The target is a pullulanase from Salinimonas, or possibly one domain of it: MAGCSSSSVVNQLPGMNSSPSIEFSKLYLRGVFNWWEASAPYRLNEGDEGWYTDIELIADGQPYDFKVSDKVWTPAQTCGAKYQGQHVVALDTVFLVCGSDAQNLQFTPTTTDTYRFTFASASGNEIRLTITRTPD

The starting design is a minibinder of 91 residues: SDARKRRLQSLAFRFDRRFQRAVREGASARVKEELMEEFIEEVRGFDPGIAEEVEDFFREVKRRYRLDDPDDLEAILEEFKDFMRRVLRRQ

The predicted pose of the binder on its target:
């Protein structure tokens, strides 16, 4: 415990949270773009900046509603907006709440492109999200 | 592969979103049929065999449902989702 981390990150392994403990390796990006399913292409992958998945989105002026969660919508493993319809702006870091009160997030892409959704741990029952554009 | 599944999912979602918009805006049956035709062609560029399955699917739903009835349109969208889920699982 120990704030710190110290360690190593000893106990500083990715995903080591005090409460709740988020199991990023079991999470999926779920939203209108995949009918809210937990499917293999949308499972989070471990990377240098956090756990991510890439998704093509169409810029047609309408937002995409989404959350991140495991296959069975376990409340403690379901993270989303602190209030309904919270918009995420690309490149900004947004803090998500994990629990039964998590609400839908919204993202409205400005260009039709591939976007990377990257999630990482934070303190308490929160995680952080950044959306970046990754054009091929 | 995951890249293939993502591409097909993206095409399916594009149709779903455009069709829902057409329903909300009260578009004609012809406009809705044009969306179906466009999706078929997008899928044909991806995989002609899947496009044939999509053509058969749309032919069957058009035989069973009216394109000017809101309840039927909702049923078409639910069946489309289920159909594409089955196709995606095979990829």
């Amino acid at each position: 415990m120990a704030g710190c981390s110290s360690s190593s990150v000893v106990n500083q392994l990715p995903g080591m949270n005090s409460s709740p403990s988020i199991e990023f390796s079991k999470l999926y990006l779920r939203g209108v773009f995949n009918w809210w399913e937990a499917s293999a292409p949308y499972r989070l992958n471990e990377g240098d900046e956090g756990w991510y998945t890439d998704i093509e989105l169409i810029a047609d002026g309408q937002p995409y509603d989404f959350k991140v969660s495991d296959k069975v919508w376990t409340p403690a493993q379901t993270c989303g907006a602190k209030y309904q319809g919270q918009h995420v702006v690309a490149l900004d870091t947004v803090f998500l709440v994990c629990g039964s009160d998590a609400q839908n997030l919204q993202f409205t892409p400005t260009t039709t492109d591939t976007y990377r959704f990257t999630f990482a741990s934070a303190s308490g029952n929160e995680i952080r999200l950044t959306i970046t554009r990754t054009p091929d | 592969s995951d890249a293939r599944k993502r591409r097909l999912q993206s095409l399916a979602f594009r149709f779903d979103r455009r069709f829902q918009r057409a329903v909300r805006e009260g578009a004609s049956a012809r406009v809705k049929e044009e969306l179906m035709e466009e999706f078929i062609e997008e899928v044909r560029g991806f995989d002609p065999g899947i496009a044939e399955e999509v053509e058969d699917f749309f032919r069957e739903v058009k035989r069973r449902y009216r394109l000017d009835d809101p309840d039927d349109l909702e049923a078409i969208l639910e069946e489309f989702k289920d159909f594409m889920r089955r196709v995606l699982r095979r990829q």

The site on the target combines strand residues T53, D54, E56 and Y64 with loop residues V32, F33, N34, W35, E37, A40, P41, Y42, I58, D60, Q62 and P63. The binder meets it with helices 1 and 4. Every structure and outcome here is a computed prediction, and none has been tested in the laboratory.

Each variant is made from the working design, the best so far, and compared with it. Mutations always refer to the binder.

Consider Q9->L, in helix 1. Does it raise, lower or preserve predicted binding?

Result: It lowers it. Q9 hydrogen-bonds to the backbone of target F33 and lies against N34, W35 and Y42. The leucine variant has no reliable modelled placement, so its contacts are unknown. A purely greasy side chain may suit this partly polar spot less well. Q9 stays.

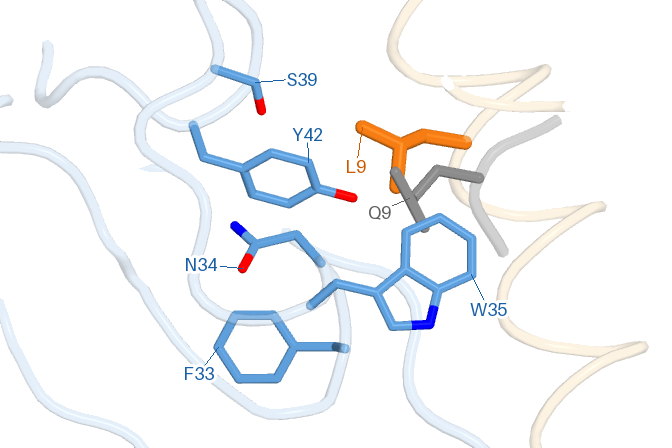
Q9->L beside target F33, N34, W35 and Y42, with the old side chain gray, the new one orange and target residues blue. In every panel, a dashed line is a polar contact in that particular model; some don't hold up in repeat predictions, and the text doesn't count them.

Relative to the working design, would A12->S + D16->N be expected to raise or lower binding?

Result: Lower it, most likely by a lot. In helix 1, A12 rests on target W35 while D16 hydrogen-bonds to it. The variant adds a hydroxyl at one position and removes a charge at the other, and cannot be docked with confidence. Either could be responsible, and neither is kept.

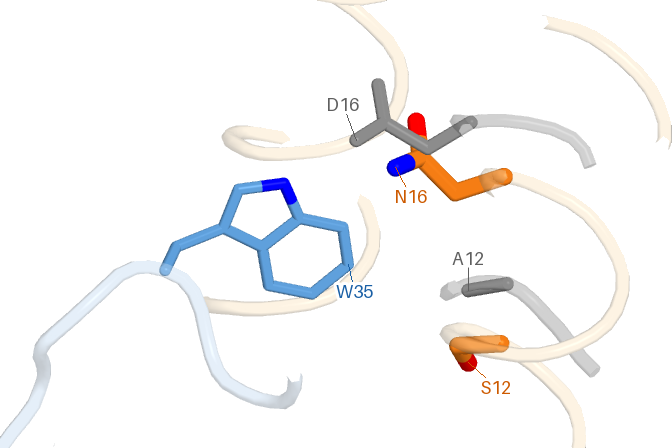
A12->S + D16->N beside target W35.

Does predicted binding rise after R17->Y, in helix 1?

Result: No, it falls. R17 forms a salt bridge with target D60, hydrogen-bonds to the Q62 backbone and leans on Q62 and Y64. Tyrosine lacks the charge for that bridge, a plausible cause, though the variant's position is uncertain. R17 remains.

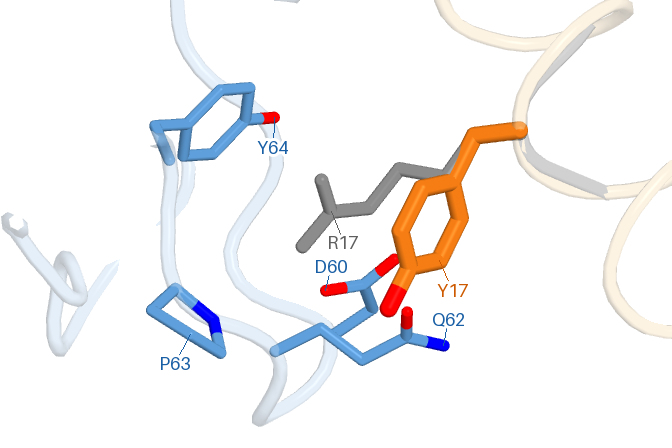
R17->Y, overlaid on the earlier design's pose, with target D60, Q62, P63 and Y64.

Consider Q9->K. Does it raise, lower or preserve modelled binding?

Result: It lowers it sharply, leaving no dependable pose. Lysine brings a charge to where glutamine meets target F33, N34, W35 and Y42. Taken with the leucine result, this suggests that a neutral, polar side chain fits best, and Q9 is retained.

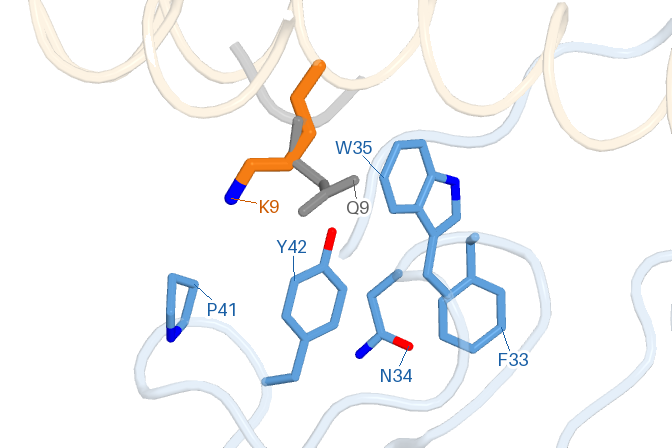
Q9->K among target F33, N34, W35 and Y42.

Would M84->S, in helix 4, be expected to raise or lower binding?

Result: Lower it, and greatly. M84 lies against target W35, and short, polar serine probably cannot cover that ring as methionine does. No trustworthy arrangement emerges for this complex, and the mutation is dropped.

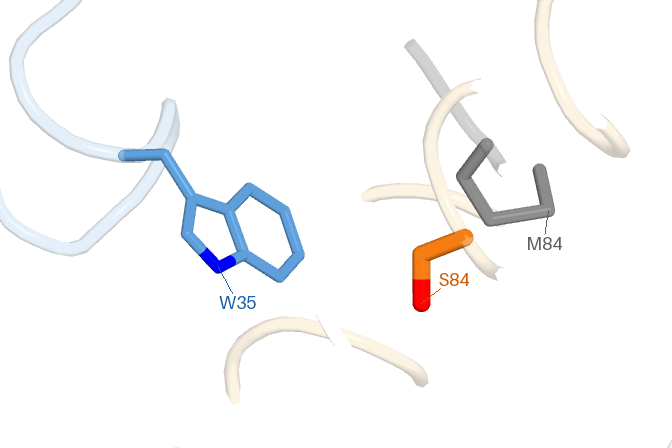
M84->S next to target W35.

Does predicted binding rise after K81->E, in helix 4?

Result: No, it stays about flat. Both side chains touch target W35. Since reversing the charge changes so little, the contact probably depends on the carbon stretch that lysine and glutamate share. The working design keeps K81.

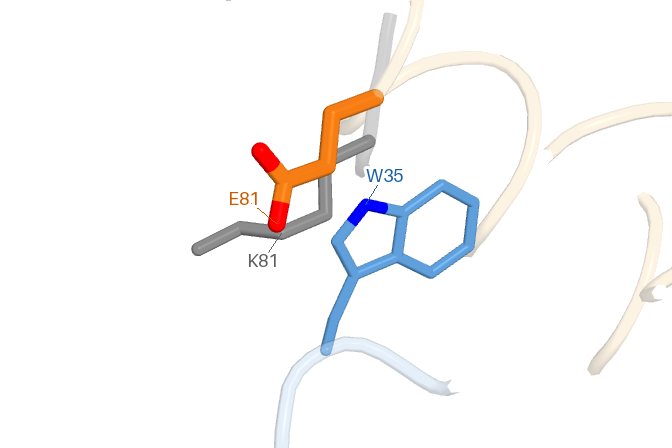
K81->E next to target W35.

Consider R85->Y, in helix 4. Does it raise, lower or preserve computed binding?

Result: It lowers it steeply. R85 lies along target E37 and forms a salt bridge with it. Tyrosine replaces a flexible, charged chain with a rigid ring that may fit poorly, but the modelled placement is too doubtful to tell. R85 stays.

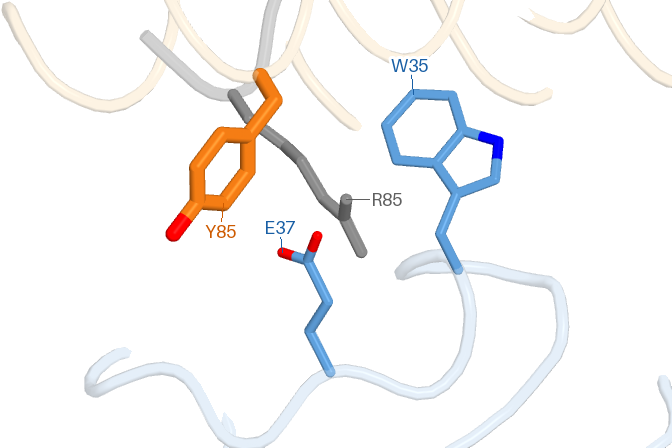
R85->Y near target W35 and E37.

Relative to the working design, would R85->N be expected to raise or lower binding?

Result: Lower it, again by a wide margin and without a credible pose. Asparagine is small and polar, so it may offer too little nonpolar surface beside target E37. It also removes the charge, but these variants cannot show whether that matters. It is discarded.

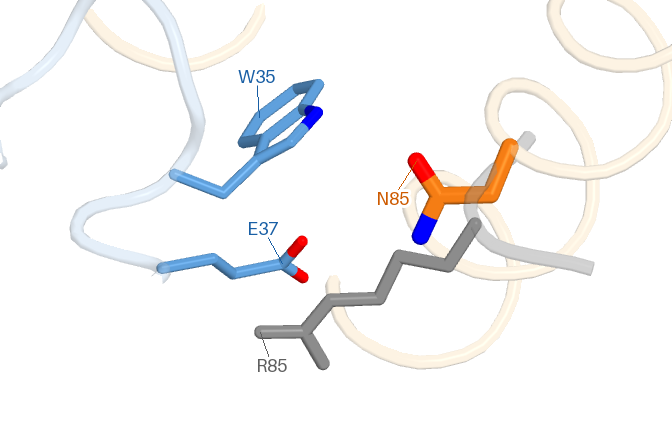
R85->N near target W35 and E37.

Does predicted binding rise after S10->T, in helix 1?

Result: Yes, it rises greatly. S10 only grazes target E56, whereas threonine settles against it. The extra methyl group probably fills a small gap over the strand while preserving the hydroxyl. T10 enters the working design.

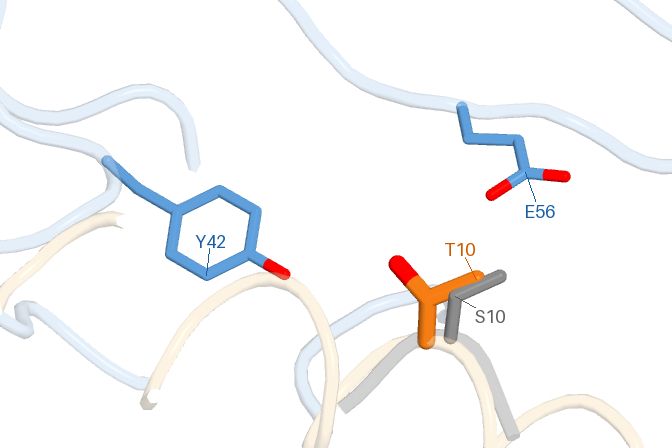
S10->T with target Y42 and E56.

Consider F13->V, in helix 1. Does it raise, lower or preserve predicted binding?

Result: It raises it. F13 contacts target V32, F33 and Y64, while valine contacts F33 and W35. A smaller hydrophobic group may let the helix sit more comfortably against this loop. Binder Q9 loses its hydrogen bond to the F33 backbone, so that bond appears dispensable. V13 is carried forward.

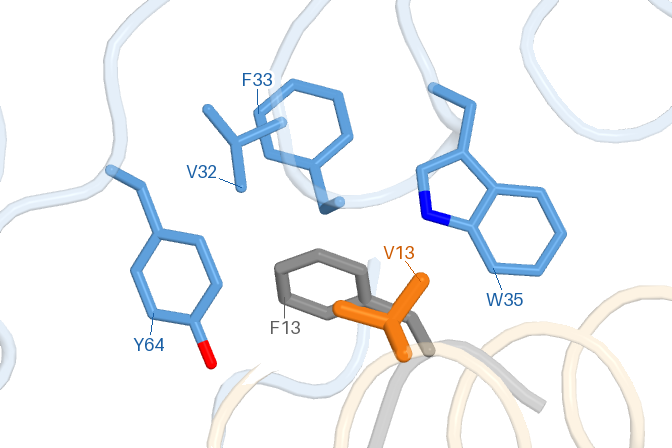
F13->V with target V32, F33, W35 and Y64.

Would K81->A be expected to raise or lower binding?

Result: Lower it, most likely. Alanine still touches target W35, but presumably covers less of it than lysine or glutamate does. Length seems to count for more than charge here, and K81 stays.

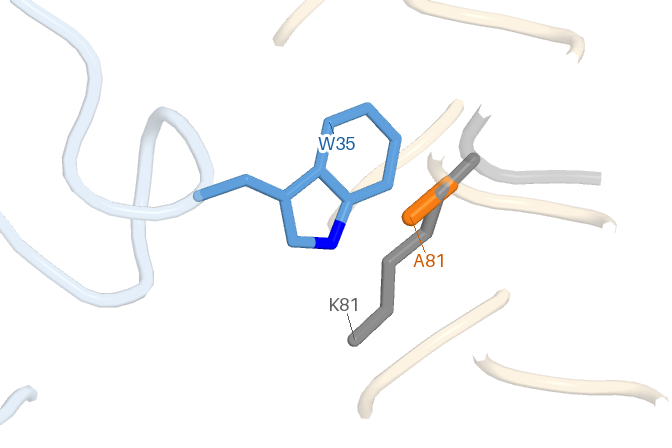
K81->A beside target W35.

Does modelled binding rise after T10->K?

Result: No, it falls a long way. T10 by now rests against target E56 and I58. Lysine keeps those contacts and adds a salt bridge with E56, but binder Q9 loses touch with target Y42. The longer chain may crowd the helix out of position, costing more than the new charge pair returns. T10 is retained.

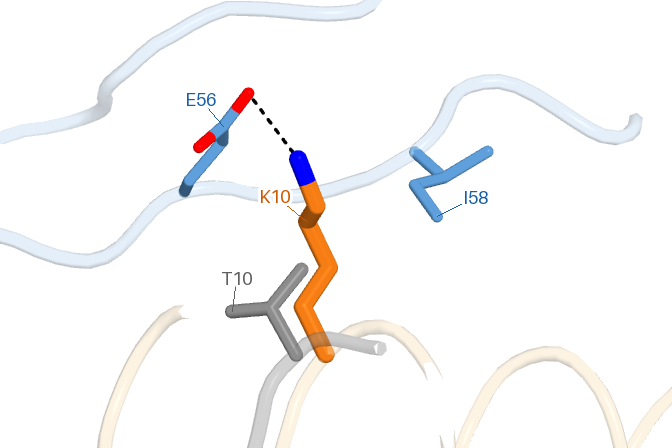
T10->K with target E56 and I58.

Consider R24->S, in helix 1. Does it raise, lower or preserve predicted binding?

Result: It roughly preserves it. R24 hydrogen-bonds to target Q62, while serine makes no lasting contact. That bond probably contributes little, as is common when water can take a partner's place. The working design is unchanged.

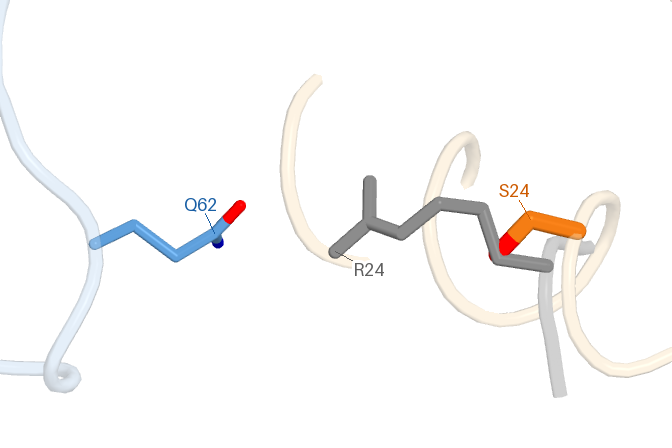
R24->S near target Q62.

Relative to the working design, would R6->H, in helix 1, be expected to raise or lower binding?

Result: Neither; it would likely leave binding about unchanged. R6 lies on target P41 and Y42. Histidine keeps Y42, trades P41 for I55 and E56, and hydrogen-bonds to the E56 backbone. The gains and losses seem to cancel, and R6 stays.

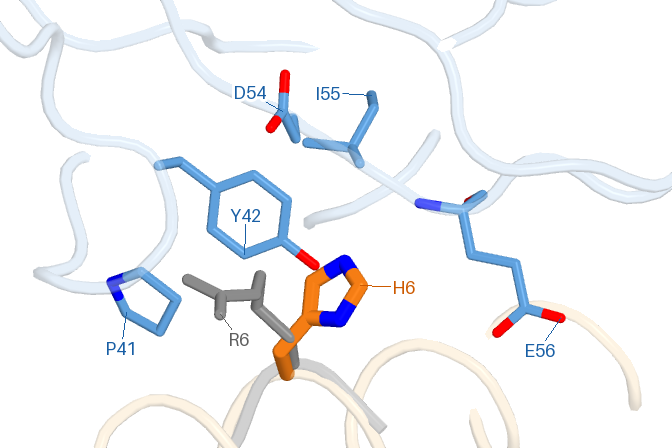
R6->H with target P41, Y42, I55 and E56.

Does predicted binding rise after R6->K + K81->R?

Result: Yes, it rises. K6 keeps arginine's contacts with target P41 and Y42 and adds hydrogen bonds to the backbones of P41 and D54, where its compact amino group may fit well. R81 lies against target W35, as K81 does. Binder R85 no longer nestles against target E37, though their salt bridge remains. Neither mutation is tried alone, so the credit cannot be divided, and both join the working design.

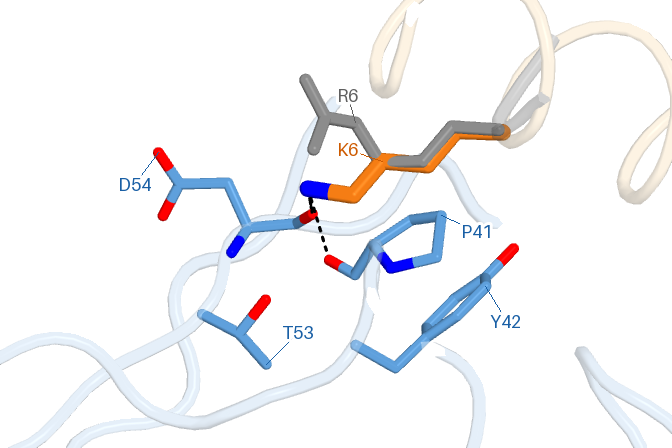
R6->K with target P41, Y42, T53 and D54.

Consider Q9->F + R17->K. Does the pair raise, lower or preserve computed binding?

Result: It lowers it markedly. F9 adds target W35 to glutamine's contacts with N34 and Y42. K17 keeps the salt bridge with target D60, but loses arginine's contact with Y64 and its hydrogen bonds to the Q62 and P63 backbones. Elsewhere, binder R21 and R24 let go of Q62, while D16 and R85 gain packing against W35 and E37, respectively. The weakened hold around Q62 could explain the drop, but so could the bulky ring at position 9. Neither mutation is kept.

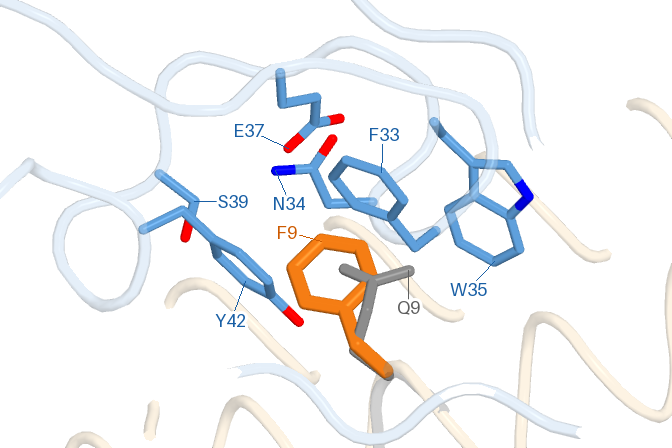
Q9->F with target F33, N34, W35 and Y42.

Would R7->Y, in helix 1, be expected to raise or lower binding?

Result: Lower it, most likely by a great deal. R7 forms a salt bridge with target E56, while tyrosine finds no stable partner. Binder R85 regains its packing against target E37, apparently too little to compensate. The charge pair looks important, and R7 stays.

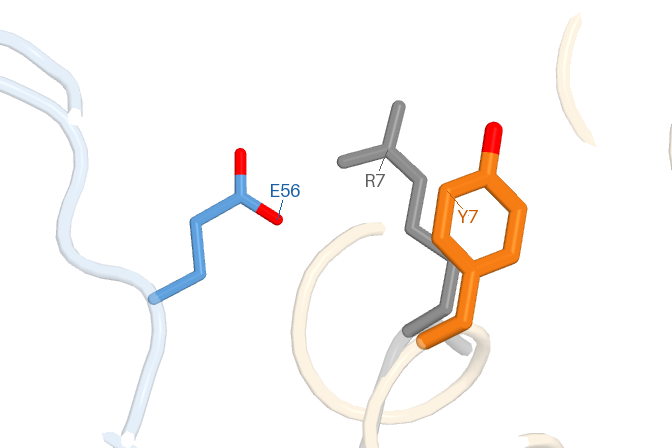
R7->Y near target E56.

Does predicted binding rise after K5->Q, in helix 1?

Result: No, it stays about level. Both residues rest on target P41, a nonpolar ring that probably needs only their carbon chains. The working design keeps K5.

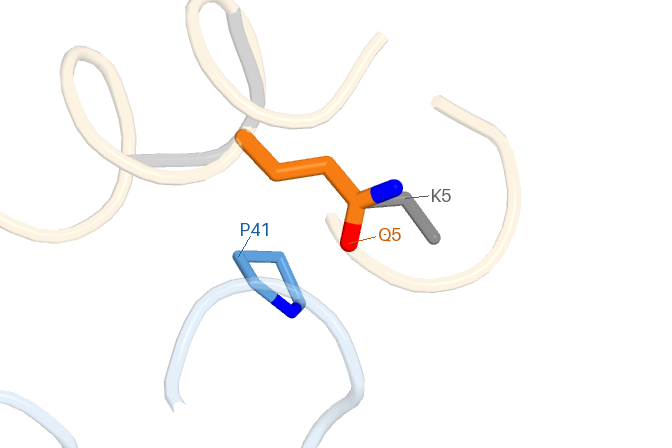
K5->Q beside target P41.

Consider R85->I. Does it raise, lower or preserve modelled binding?

Result: It more or less preserves it. R85 now touches target W35 and forms its salt bridge with E37; isoleucine lies against both without the bridge. Binder Q9 gains contact with W35, while R17 loses its hydrogen bond to the target's P63 backbone and R21 leaves Q62. Aliphatic packing may substitute for the charge in a way that tyrosine and asparagine do not, although those were tried on an earlier design. R85 is retained.

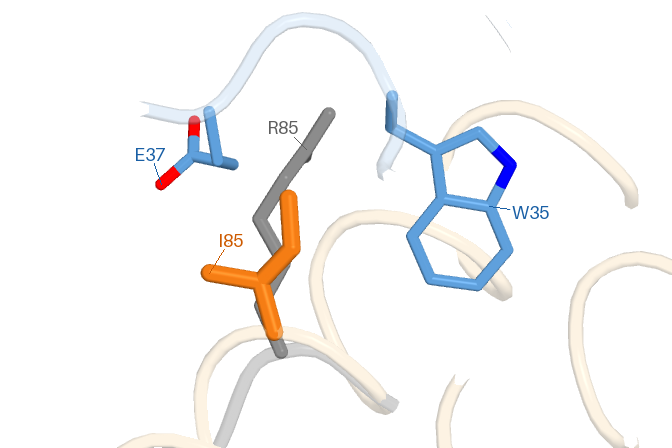
R85->I with target W35 and E37.

The best design overall carries R6->K + S10->T + F13->V + K81->R. It is predicted to bind far better than the starting design, with a confidently modelled interface.

Its sequence is: SDARKKRLQTLAVRFDRRFQRAVREGASARVKEELMEEFIEEVRGFDPGIAEEVEDFFREVKRRYRLDDPDDLEAILEEFRDFMRRVLRRQ

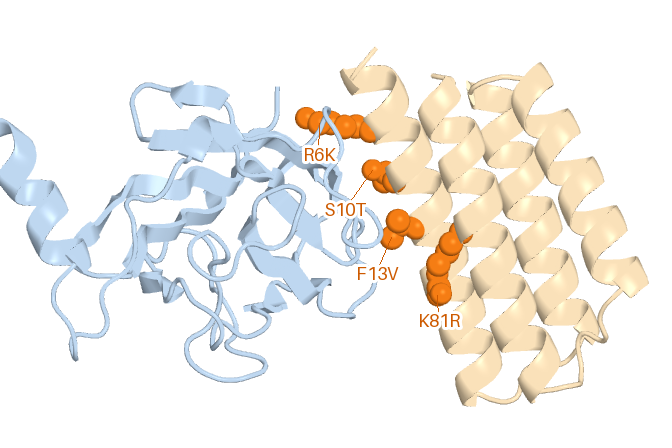
The whole final complex, with the target pale blue, the binder pale orange and the side chains that differ from the start as orange spheres.

The predictions favor a binder that surrounds target W35, using A12, V13 and the hydrogen-bonding D16 from helix 1, and F80, R81, M84 and R85 from helix 4. Position 81 does best with a long side chain, of either charge, and position 84 prefers methionine to serine. Position 85 accepts arginine or isoleucine, with tyrosine and asparagine best avoided. Changing A12 and D16 together to serine and asparagine is also disfavored.

Along helix 1, the predictions favor arginine at position 7 for target E56, and at position 17 for D60 and the nearby backbone. Compact, branched residues suit the positions between them: threonine at 10, against E56 and I58, and valine at 13, against V32, F33 and W35. Position 9 prefers glutamine to leucine or lysine. Lysine at 6 reaches the target's P41 and D54 backbones, though its benefit is seen only together with R81, and positions 5 and 24 tolerate the changes tried. Avoid tyrosine at 7 or 17, and avoid lysine at 10, where even a new salt bridge comes with much weaker predicted binding.